The target was FhuC, the iron(3+)-hydroxamate import ATP-binding protein from Pseudomonadota.

Target sequence: MPQDTGANAVLSVYESVLLARMQGRSLKVQDEDLAEVDRALRELGISELGERDIGDLSGGQRQLVGAAQALVQDPEILLLDEPTSALDLHRQIQLLSILRRLARERHMLILAALHDLGQALRFTDEAIMLENGQLIACGPTGEVVTPELLRRVYRVETRIEACSRGQPQLIVEAAT

Starting sequence of the 64-residue minibinder: MRKRFDFDSERYEDLDPRDAIVALAAAFARRTGHETEVVVLVAGGPEVLERLADEIRERLRRLS

Predicted starting complex, target first:
Amino acid sequence: MPQDTGANAVLSVYESVLLARMQGRSLKVQDEDLAEVDRALRELGISELGERDIGDLSGGQRQLVGAAQALVQDPEILLLDEPTSALDLHRQIQLLSILRRLARERHMLILAALHDLGQALRFTDEAIMLENGQLIACGPTGEVVTPELLRRVYRVETRIEACSRGQPQLIVEAAT
Amino acid sequence: MRKRFDFDSERYEDLDPRDAIVALAAAFARRTGHETEVVVLVAGGPEVLERLADEIRERLRRLS
């Protein structure tokens, strides 16, 4: 999304998420629609932004609003393009944890394009990897995000080691 | 007119749910414009994939 689109400058966060909720639904706003907007904002930890103009938000705040706009439609399949790219580390981990929990609680599928491969190893079940538009690996994330494939596709030397809790940790050692 | 699905298949309804979700992830990754992508799946067991198979195939058609 362009950072300087003026079309969003006149809407509050609350109004923009409500607008997303109402797409394809009744023209009359009902109490349950308002409740779902409130829930989406709470789930993403951005209820305090509700009255802010969407044009005044940081890039990270806009990413979270975009996630709320998608969630408020109550989707069964959610497609997210780099949903953490503008967030600080704390918020990245929170969002990925929230998405993992929601997918399980609501029995939904979430597909996300992620650049942070260490986070992919920690928070996701399965992955695909493309090189130049071609599918080169798919399966459990630990079978896709491997030192061999990272050397081939990303030109980096890595190690993957389990921490004391058995969680995989991606260690980047050098560029090749 | 050319479909974006790399299998050169016109029969998305023939894919089992597992192959359909992999194809959807690949089509999604190509739409994002990056030369190299990792698309991850969060949650969804075999029962969720079976339940959503038709919607997965429909989303795949729209991205193709």
């Amino acid at each position: 999304m362009p950072q300087d689109t003026g079309a969003n400058a006149v809407l509050s966060v609350y109004e923009s998420v409500l607008l997303a909720r109402m797409q394809g639904r009744s023209l009359k706003v009902q109490d349950e629609d308002l409740a779902e907007v409130d829930r989406a904002l709470r789930e993403l930890g951005i209820s305090e932004l509700g009255e802010r103009d969407i044009g005044d938000l940081s890039g990270g705040q806009r990413q979270l609003v975009g996630a709320a706009q998608a969630l408020v439609q109550d989707p069964e399949i959610l497609l997210l393009d780099e949903p953490t790219s503008a967030l600080d580390l704390h918020r990245q981990i929170q969002l990925l944890s929230i998405l993992r929990r929601l997918a399980r609680e609501r029995h939904m599928l979430i597909l996300a394009a992620l650049h942070d491969l260490g986070q992919a190893l920690r928070f996701t079940d399965e992955a695909i990897m493309l090189e130049n538009g071609q599918l080169i690996a798919c399966g459990p994330t630990g079978e896709v995000v491997t030192p061999e494939l990272l050397r081939r596709v990303y030109r980096v030397e890595t190690r993957i080691e389990a921490c004391s809790r058995g969680q995989p940790q991606l260690i980047v050692e050098a560029a090749t | 007119m050319r479909k974006r699905f790399d299998f050169d298949s016109e029969r998305y309804e023939d894919l089992d749910p597992r192959d359909a979700i992999v194809a959807l992830a690949a089509a999604f990754a190509r739409r994002t414009g990056h030369e190299t992508e990792v698309v991850v799946l969060v949650a969804g067991g075999p029962e969720v994939l079976e339940r959503l198979a038709d919607e997965i195939r429909e989303r795949l058609r729209r991205l193709s």

All structures and binding outcomes described here were computed, and none was measured.

The first candidate, Arg18Met/Arg30Gln, looked in prediction like a worse binder than the starting design. Both replacements lay in the binder's first helix. Arg18 had formed a salt bridge with target Glu126, whereas methionine rested against target Cys138. Arg30 had hydrogen-bonded to the backbone of target Gly133, and the shorter glutamine found no lasting partner. Losing these polar links may explain the decline, although their effects could not be separated. The starting design remained the working design.

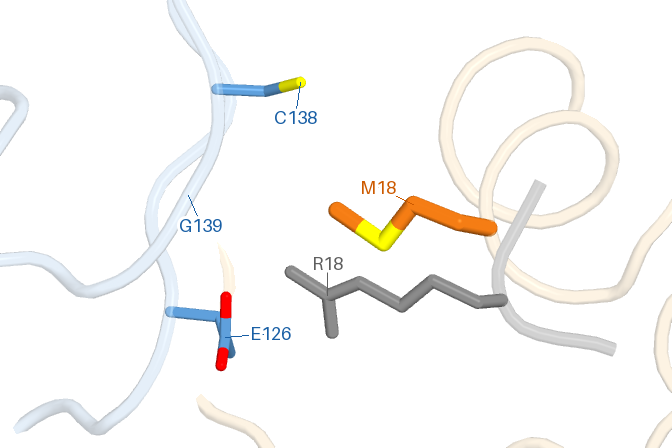
Arg18Met near target Glu126, Cys138 and Gly139, with the old side chain in gray, the new one in orange and target residues in blue. Here and below, any dashes link polar atoms that lie close in one sampled model; the description keeps to bonds found in a majority of the models.

Leu41Ile/Leu49His/Leu52Met was expected to bind more weakly than the working design. On the binder's strand, Ile41 kept its backbone hydrogen bonds but exchanged target Leu109 for Ile128. In the second helix, the more polar His49 only grazed target Leu109, and Met52 left it for Met108. Every replacement thus loosened the nonpolar cover over Leu109, a plausible shared cause, and the set was dropped.

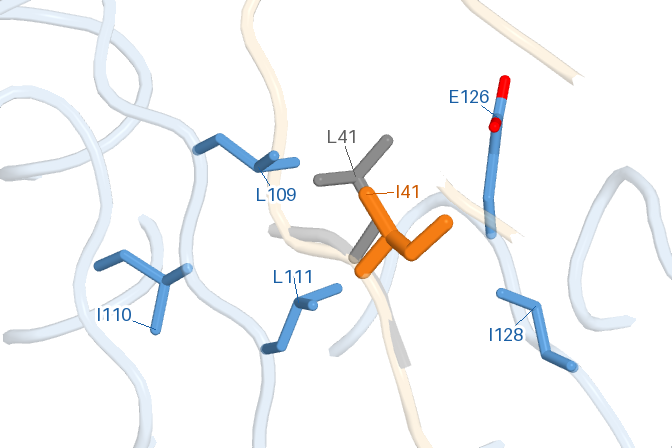
Leu41Ile beside target Leu109, Ile110, Leu111, Glu126 and Ile128.

For Val39Gly/Arg59Val, the computed effect on binding was flat. Val39, on the strand, had both packed against target Ile128 and paired with its backbone, while glycine scarcely reached it. In the second helix, Val59 gave up the arginine's hydrogen bond to the backbone of target Ile77. The contacts did not explain why these losses were tolerated, and neither replacement was kept.

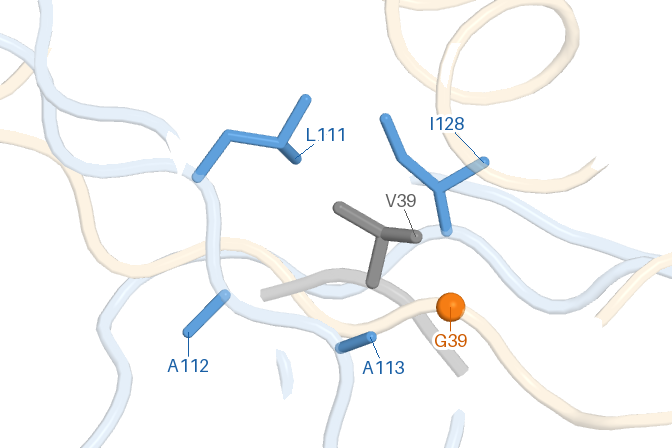
Val39Gly with target Leu111, Ala112, Ala113 and Ile128.

In a word, the prediction for Ile56Leu was worse. From the second helix, Ile56 had touched both Ile77 and Leu109 of the target, but leucine reached only Ile77. Because the two side chains are equally large and similarly hydrophobic, the position of the branch probably mattered. Isoleucine stayed.

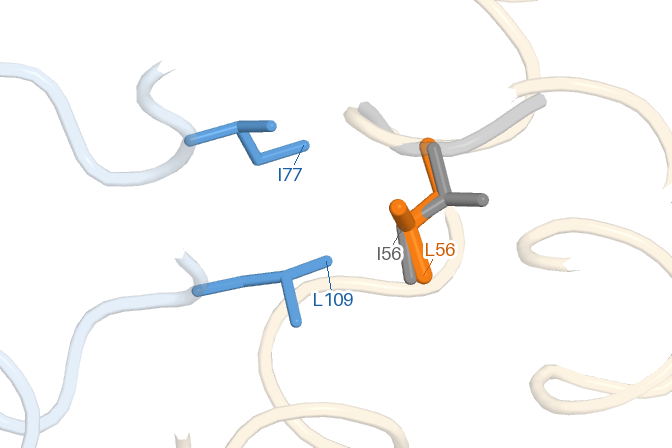
Ile56Leu next to target Ile77 and Leu109.

In comparison with the working design, the binder carrying Ile56Lys showed a loss of predicted affinity. Lysine held neither target Ile77 nor Leu109, and binder Leu41 lost its backbone bond to target Asp125. A charged side chain is ill suited to so nonpolar a patch. Taken with the leucine result, this suggested that position 56 needed to span both target residues, and lysine was rejected.

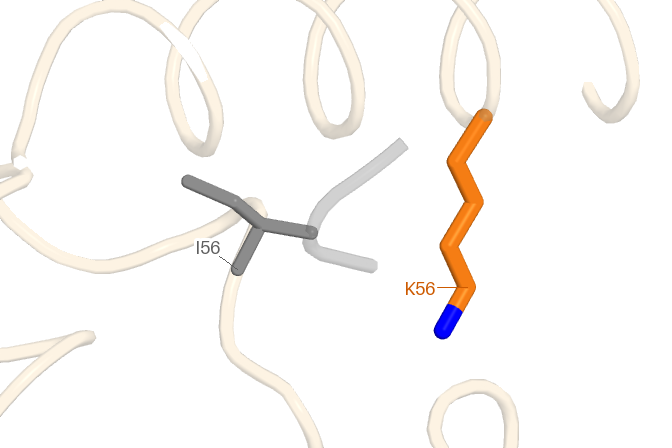
Ile56Lys, with the old binder laid onto the new pose and no target residue close enough to be drawn.

With Arg18Met/Val42Ile, the model indicated that binding would probably be unaffected. Met18 again forfeited the salt bridge to target Glu126. On the strand, Ile42 kept the valine's contacts with target Arg100 and Thr124 and traded Ala103 for Leu99. Either the larger side chain offset the missing salt bridge, or that bridge mattered little and the first candidate had suffered mainly from Arg30Gln. The working design was unchanged.

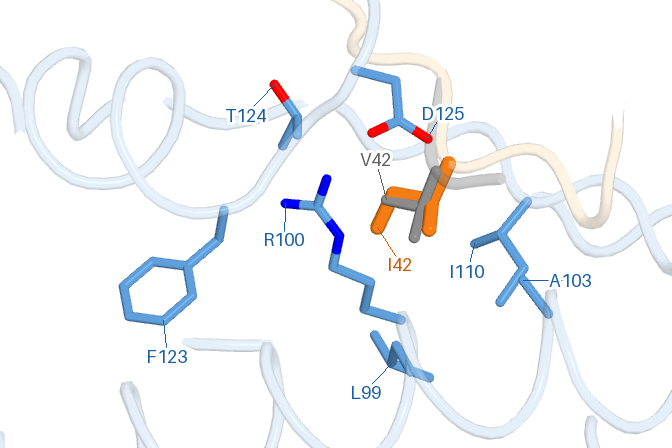
Val42Ile among target Leu99, Arg100, Ala103, Ile110, Phe123, Thr124 and Asp125.

Modelled Leu49Ile/Leu52Asp looked like neither a better nor a worse binder. Ile49 preserved the contact with target Leu109. Asp52 lost that contact and placed a negative charge near target Glu76, whose salt bridge with binder Arg51 disappeared. Such unfavorable chemistry did not account for the neutral result, and the pair was set aside.

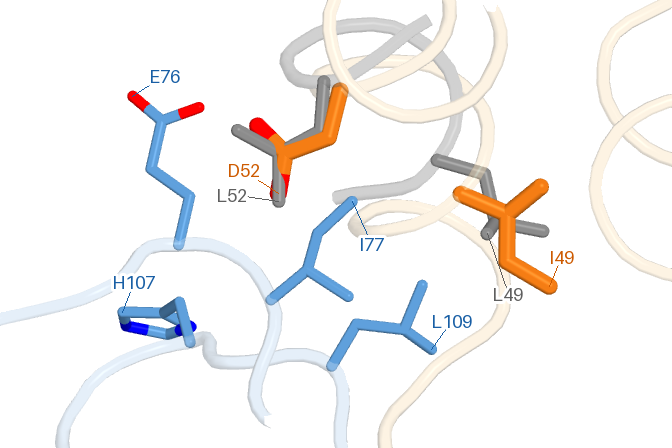
Leu52Asp and Leu49Ile with target Glu76, Ile77, His107 and Leu109.

Ala43Phe/Ser64Leu was predicted to bind more strongly than the working design. Ala43, at the end of the strand, had offered only a backbone hydrogen bond to target Asp125. Phenylalanine instead lay among target Leu99, Arg100, Ile110, Phe123 and Thr124, and took over the backbone pairing with Ile110 from binder Val42. The strand had slipped by one residue, so that Leu41 now occupied the former place of Val40, and Val42 that of Leu41.

Position 64, at the binder's C-terminus, had no persistent target contact before or after. Burial of the aromatic ring was therefore the likelier source of the gain, although it was never tested alone. Both replacements entered the working design.

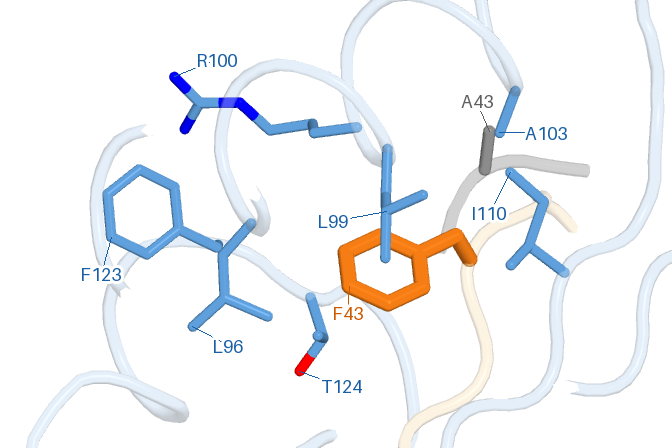
Ala43Phe among target Leu96, Leu99, Arg100, Ala103, Ile110, Phe123 and Thr124.

The computed outcome of Leu41Phe was positive for binding. In the shifted strand, Leu41 had touched target Leu114, Ala120 and Thr124. Phenylalanine retained these and the backbone pairing with Ala112, while extending to Leu117, Ala127, Thr141 and Val145. Binder Val42 also gained a backbone bond to target Asp125. A closer fit in this largely nonpolar pocket may have seated the strand better, and Phe41 was carried forward.

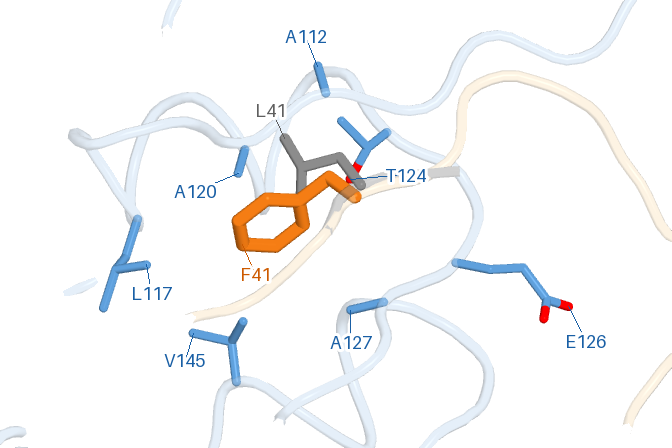
Leu41Phe with target Ala112, Leu117, Ala120, Thr124, Glu126, Ala127 and Val145.

The prediction for Glu55Arg was, in short, neutral. In the second helix, Glu55 had sat close to the like-charged target Glu76, and arginine turned this repulsion into a salt bridge. Charge pairs exposed to water often contribute little, which may be why nothing was gained. Glu55 was retained.

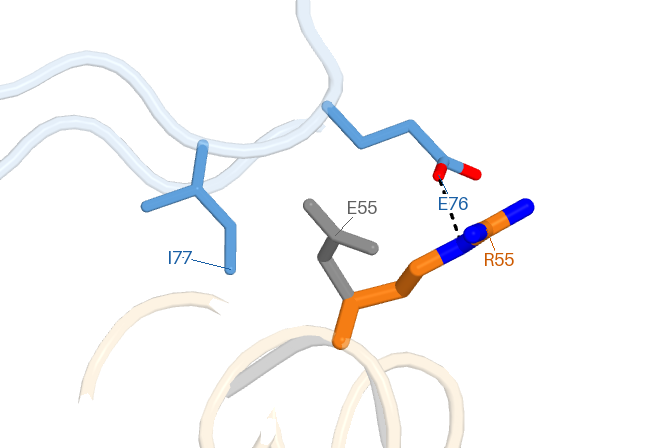
Glu55Arg beside target Glu76 and Ile77.

Relative to the working design, the binder carrying Glu37Arg/Val48Thr/Leu49Ile showed a gain in modelled affinity. At the start of the strand, Arg37 lay against target Val153 and Tyr154, as glutamate had. In the second helix, Thr48 kept target Met108 and Leu109 but released His107, and Ile49 made firm contact with Leu109, which leucine had by then only brushed. This tighter packing may have helped, but no replacement could be credited individually. All three joined the working design.

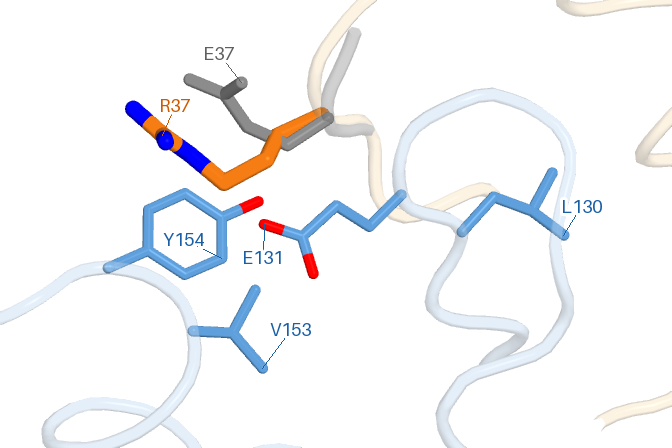
Glu37Arg with target Leu130, Glu131, Val153 and Tyr154.

With His34Asp/Phe43Tyr/Gly44Tyr, binding was predicted to be severely compromised. His34, in the loop before the strand, had hydrogen-bonded to target Asp81 and touched Glu82. Aspartate lost both, presumably repelled by these acidic residues. Tyr43 kept the phenylalanine's contacts but brought a hydroxyl into a mostly nonpolar site. Tyr44 added contacts with target Asp125 and Glu126, yet removed a glycine whose flexibility may have suited the turn out of the strand. Any of these could have contributed, and all were discarded.

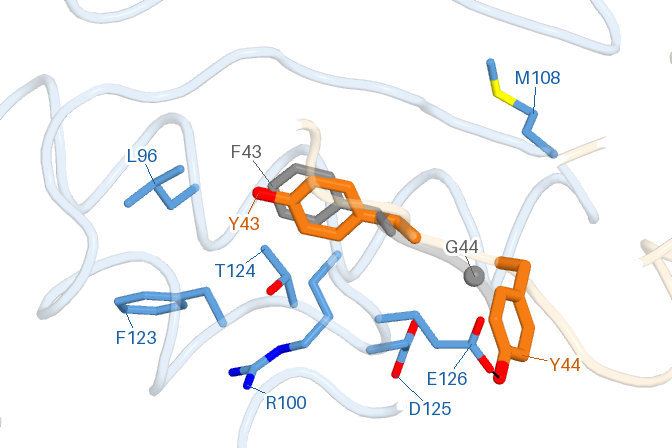
Phe43Tyr and Gly44Tyr with target Leu96, Arg100, Met108, Phe123, Thr124, Asp125 and Glu126.

Ala26Ile/Val42His looked like a poorer binder in the model. In the first helix, Ile26 touched target Leu130 just as alanine had. On the strand, His42 gained a hydrogen bond to target Glu126 and reached Leu109, while binder Ile49 and Leu52 both lost hold of Leu109. The bulkier, polar ring may have displaced the second helix from that residue, though Ile26 could not be excluded as a cause. The pair was not adopted.

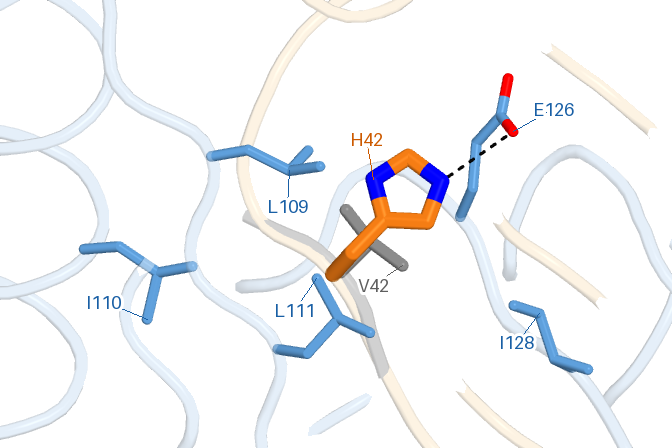
Val42His near target Leu109, Ile110, Leu111, Glu126 and Ile128.

Arg37Phe was expected to bind on a par with the working design. The ring kept target Val153 and Tyr154 and added Met129 and Glu131, while binder Val39 lost its contact with Tyr154. Acidic, basic and aromatic residues had now all rested on Val153 and Tyr154, suggesting a permissive site. Arg37 remained.

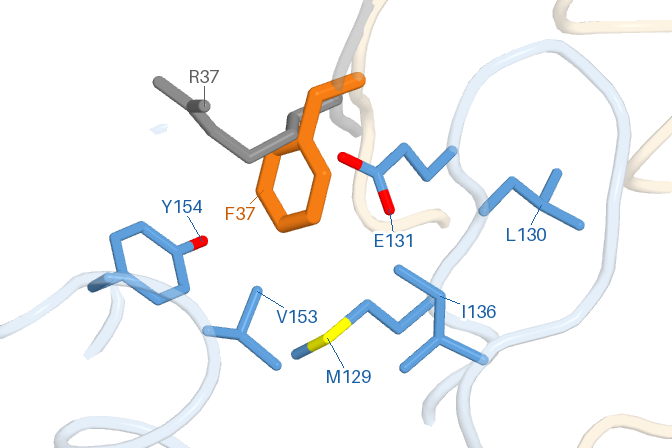
Arg37Phe with target Met129, Leu130, Glu131, Ile136, Val153 and Tyr154.

Phe5Gln/Phe41Asn was computed to leave binding level. Phe5, near the binder's N-terminus, had only skimmed target Gly133 and Leu135, and glutamine made no stable contact. Asn41 surrendered much of the pocket but kept the backbone pairing with target Ala112 and hydrogen-bonded to Thr124, while binder Val39 reached target Leu117. These new contacts may have compensated, so the earlier gain from Phe41 did not mean that a large hydrophobic residue was essential. Both phenylalanines stayed.

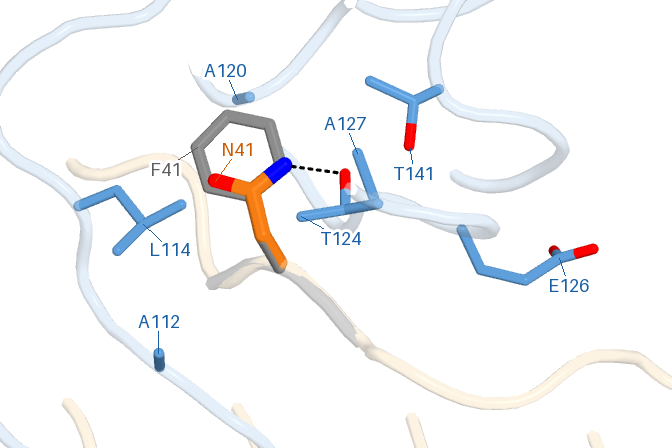
Phe41Asn among target Ala112, Leu114, Ala120, Thr124, Glu126, Ala127 and Thr141.

Thr36Phe could be summed up as neutral for predicted binding. This loop residue met target Asn132 through a backbone hydrogen bond, which either amino acid could supply, and the ring found nothing to pack against. Threonine was kept.

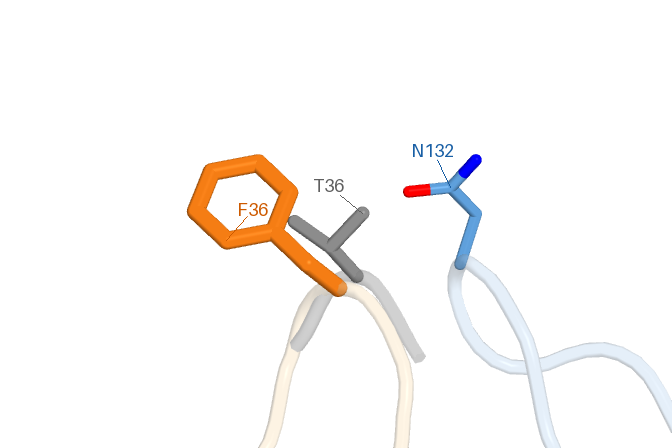
Thr36Phe next to target Asn132.

Compared with the working design, the binder carrying Arg59Gln showed no change in predicted affinity. Glutamine still touched target Ile77 but lost the hydrogen bond to its backbone and the contact with Leu79. In agreement with the earlier candidate containing Val59, the arginine appeared dispensable, although it was left in place.

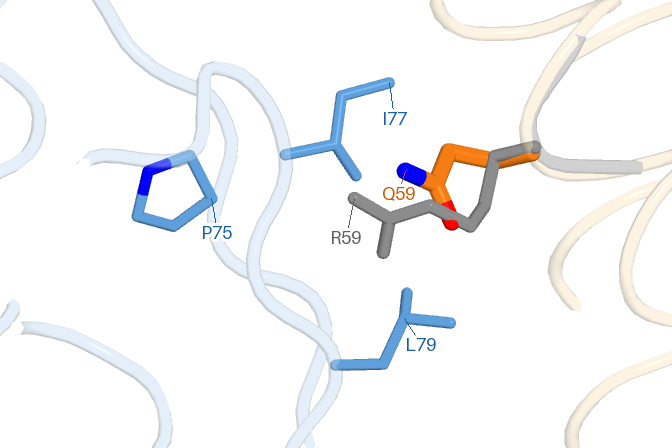
Arg59Gln with target Pro75, Ile77 and Leu79.

The best design overall carried Glu37Arg/Leu41Phe/Ala43Phe/Val48Thr/Leu49Ile/Ser64Leu. It was predicted to bind far better than the starting design, and its interface was modelled with confidence.

Final sequence: MRKRFDFDSERYEDLDPRDAIVALAAAFARRTGHETRVVVFVFGGPETIERLADEIRERLRRLL

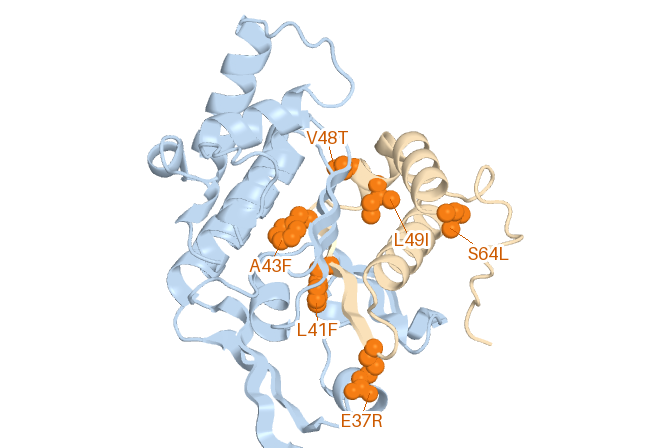
The whole final complex, with the target in pale blue, the binder in pale orange and the side chains that differ from the start as orange spheres.

The predictions favored a binder whose strand paired with the target backbone at Ile110, Ala112, Asp125, Glu126, Ile128 and Leu130. Along that strand, they favored phenylalanine at position 43, facing target Leu99, Ile110 and Phe123, and a small nonpolar residue at 42. At 41, phenylalanine outperformed leucine, although a hydrogen-bonding asparagine was tolerated in a paired replacement. The first helix lay over target Leu111, Ile128 and Leu130, while the second appeared to need nonpolar cover of Ile77 and Leu109, best supplied by isoleucine at 56 with support from positions 49 and 52.

Binder positions 36, 37, 55 and 59 tolerated change, and extra contacts or a new salt bridge did not by themselves improve predicted binding. The clearest replacements to avoid were leucine and lysine at 56. On the weaker evidence of combined replacements, the predictions also disfavored removing both Arg18 and Arg30, histidine at 42, an acidic residue at 34 facing target Asp81 and Glu82, and tyrosines at 43 and 44.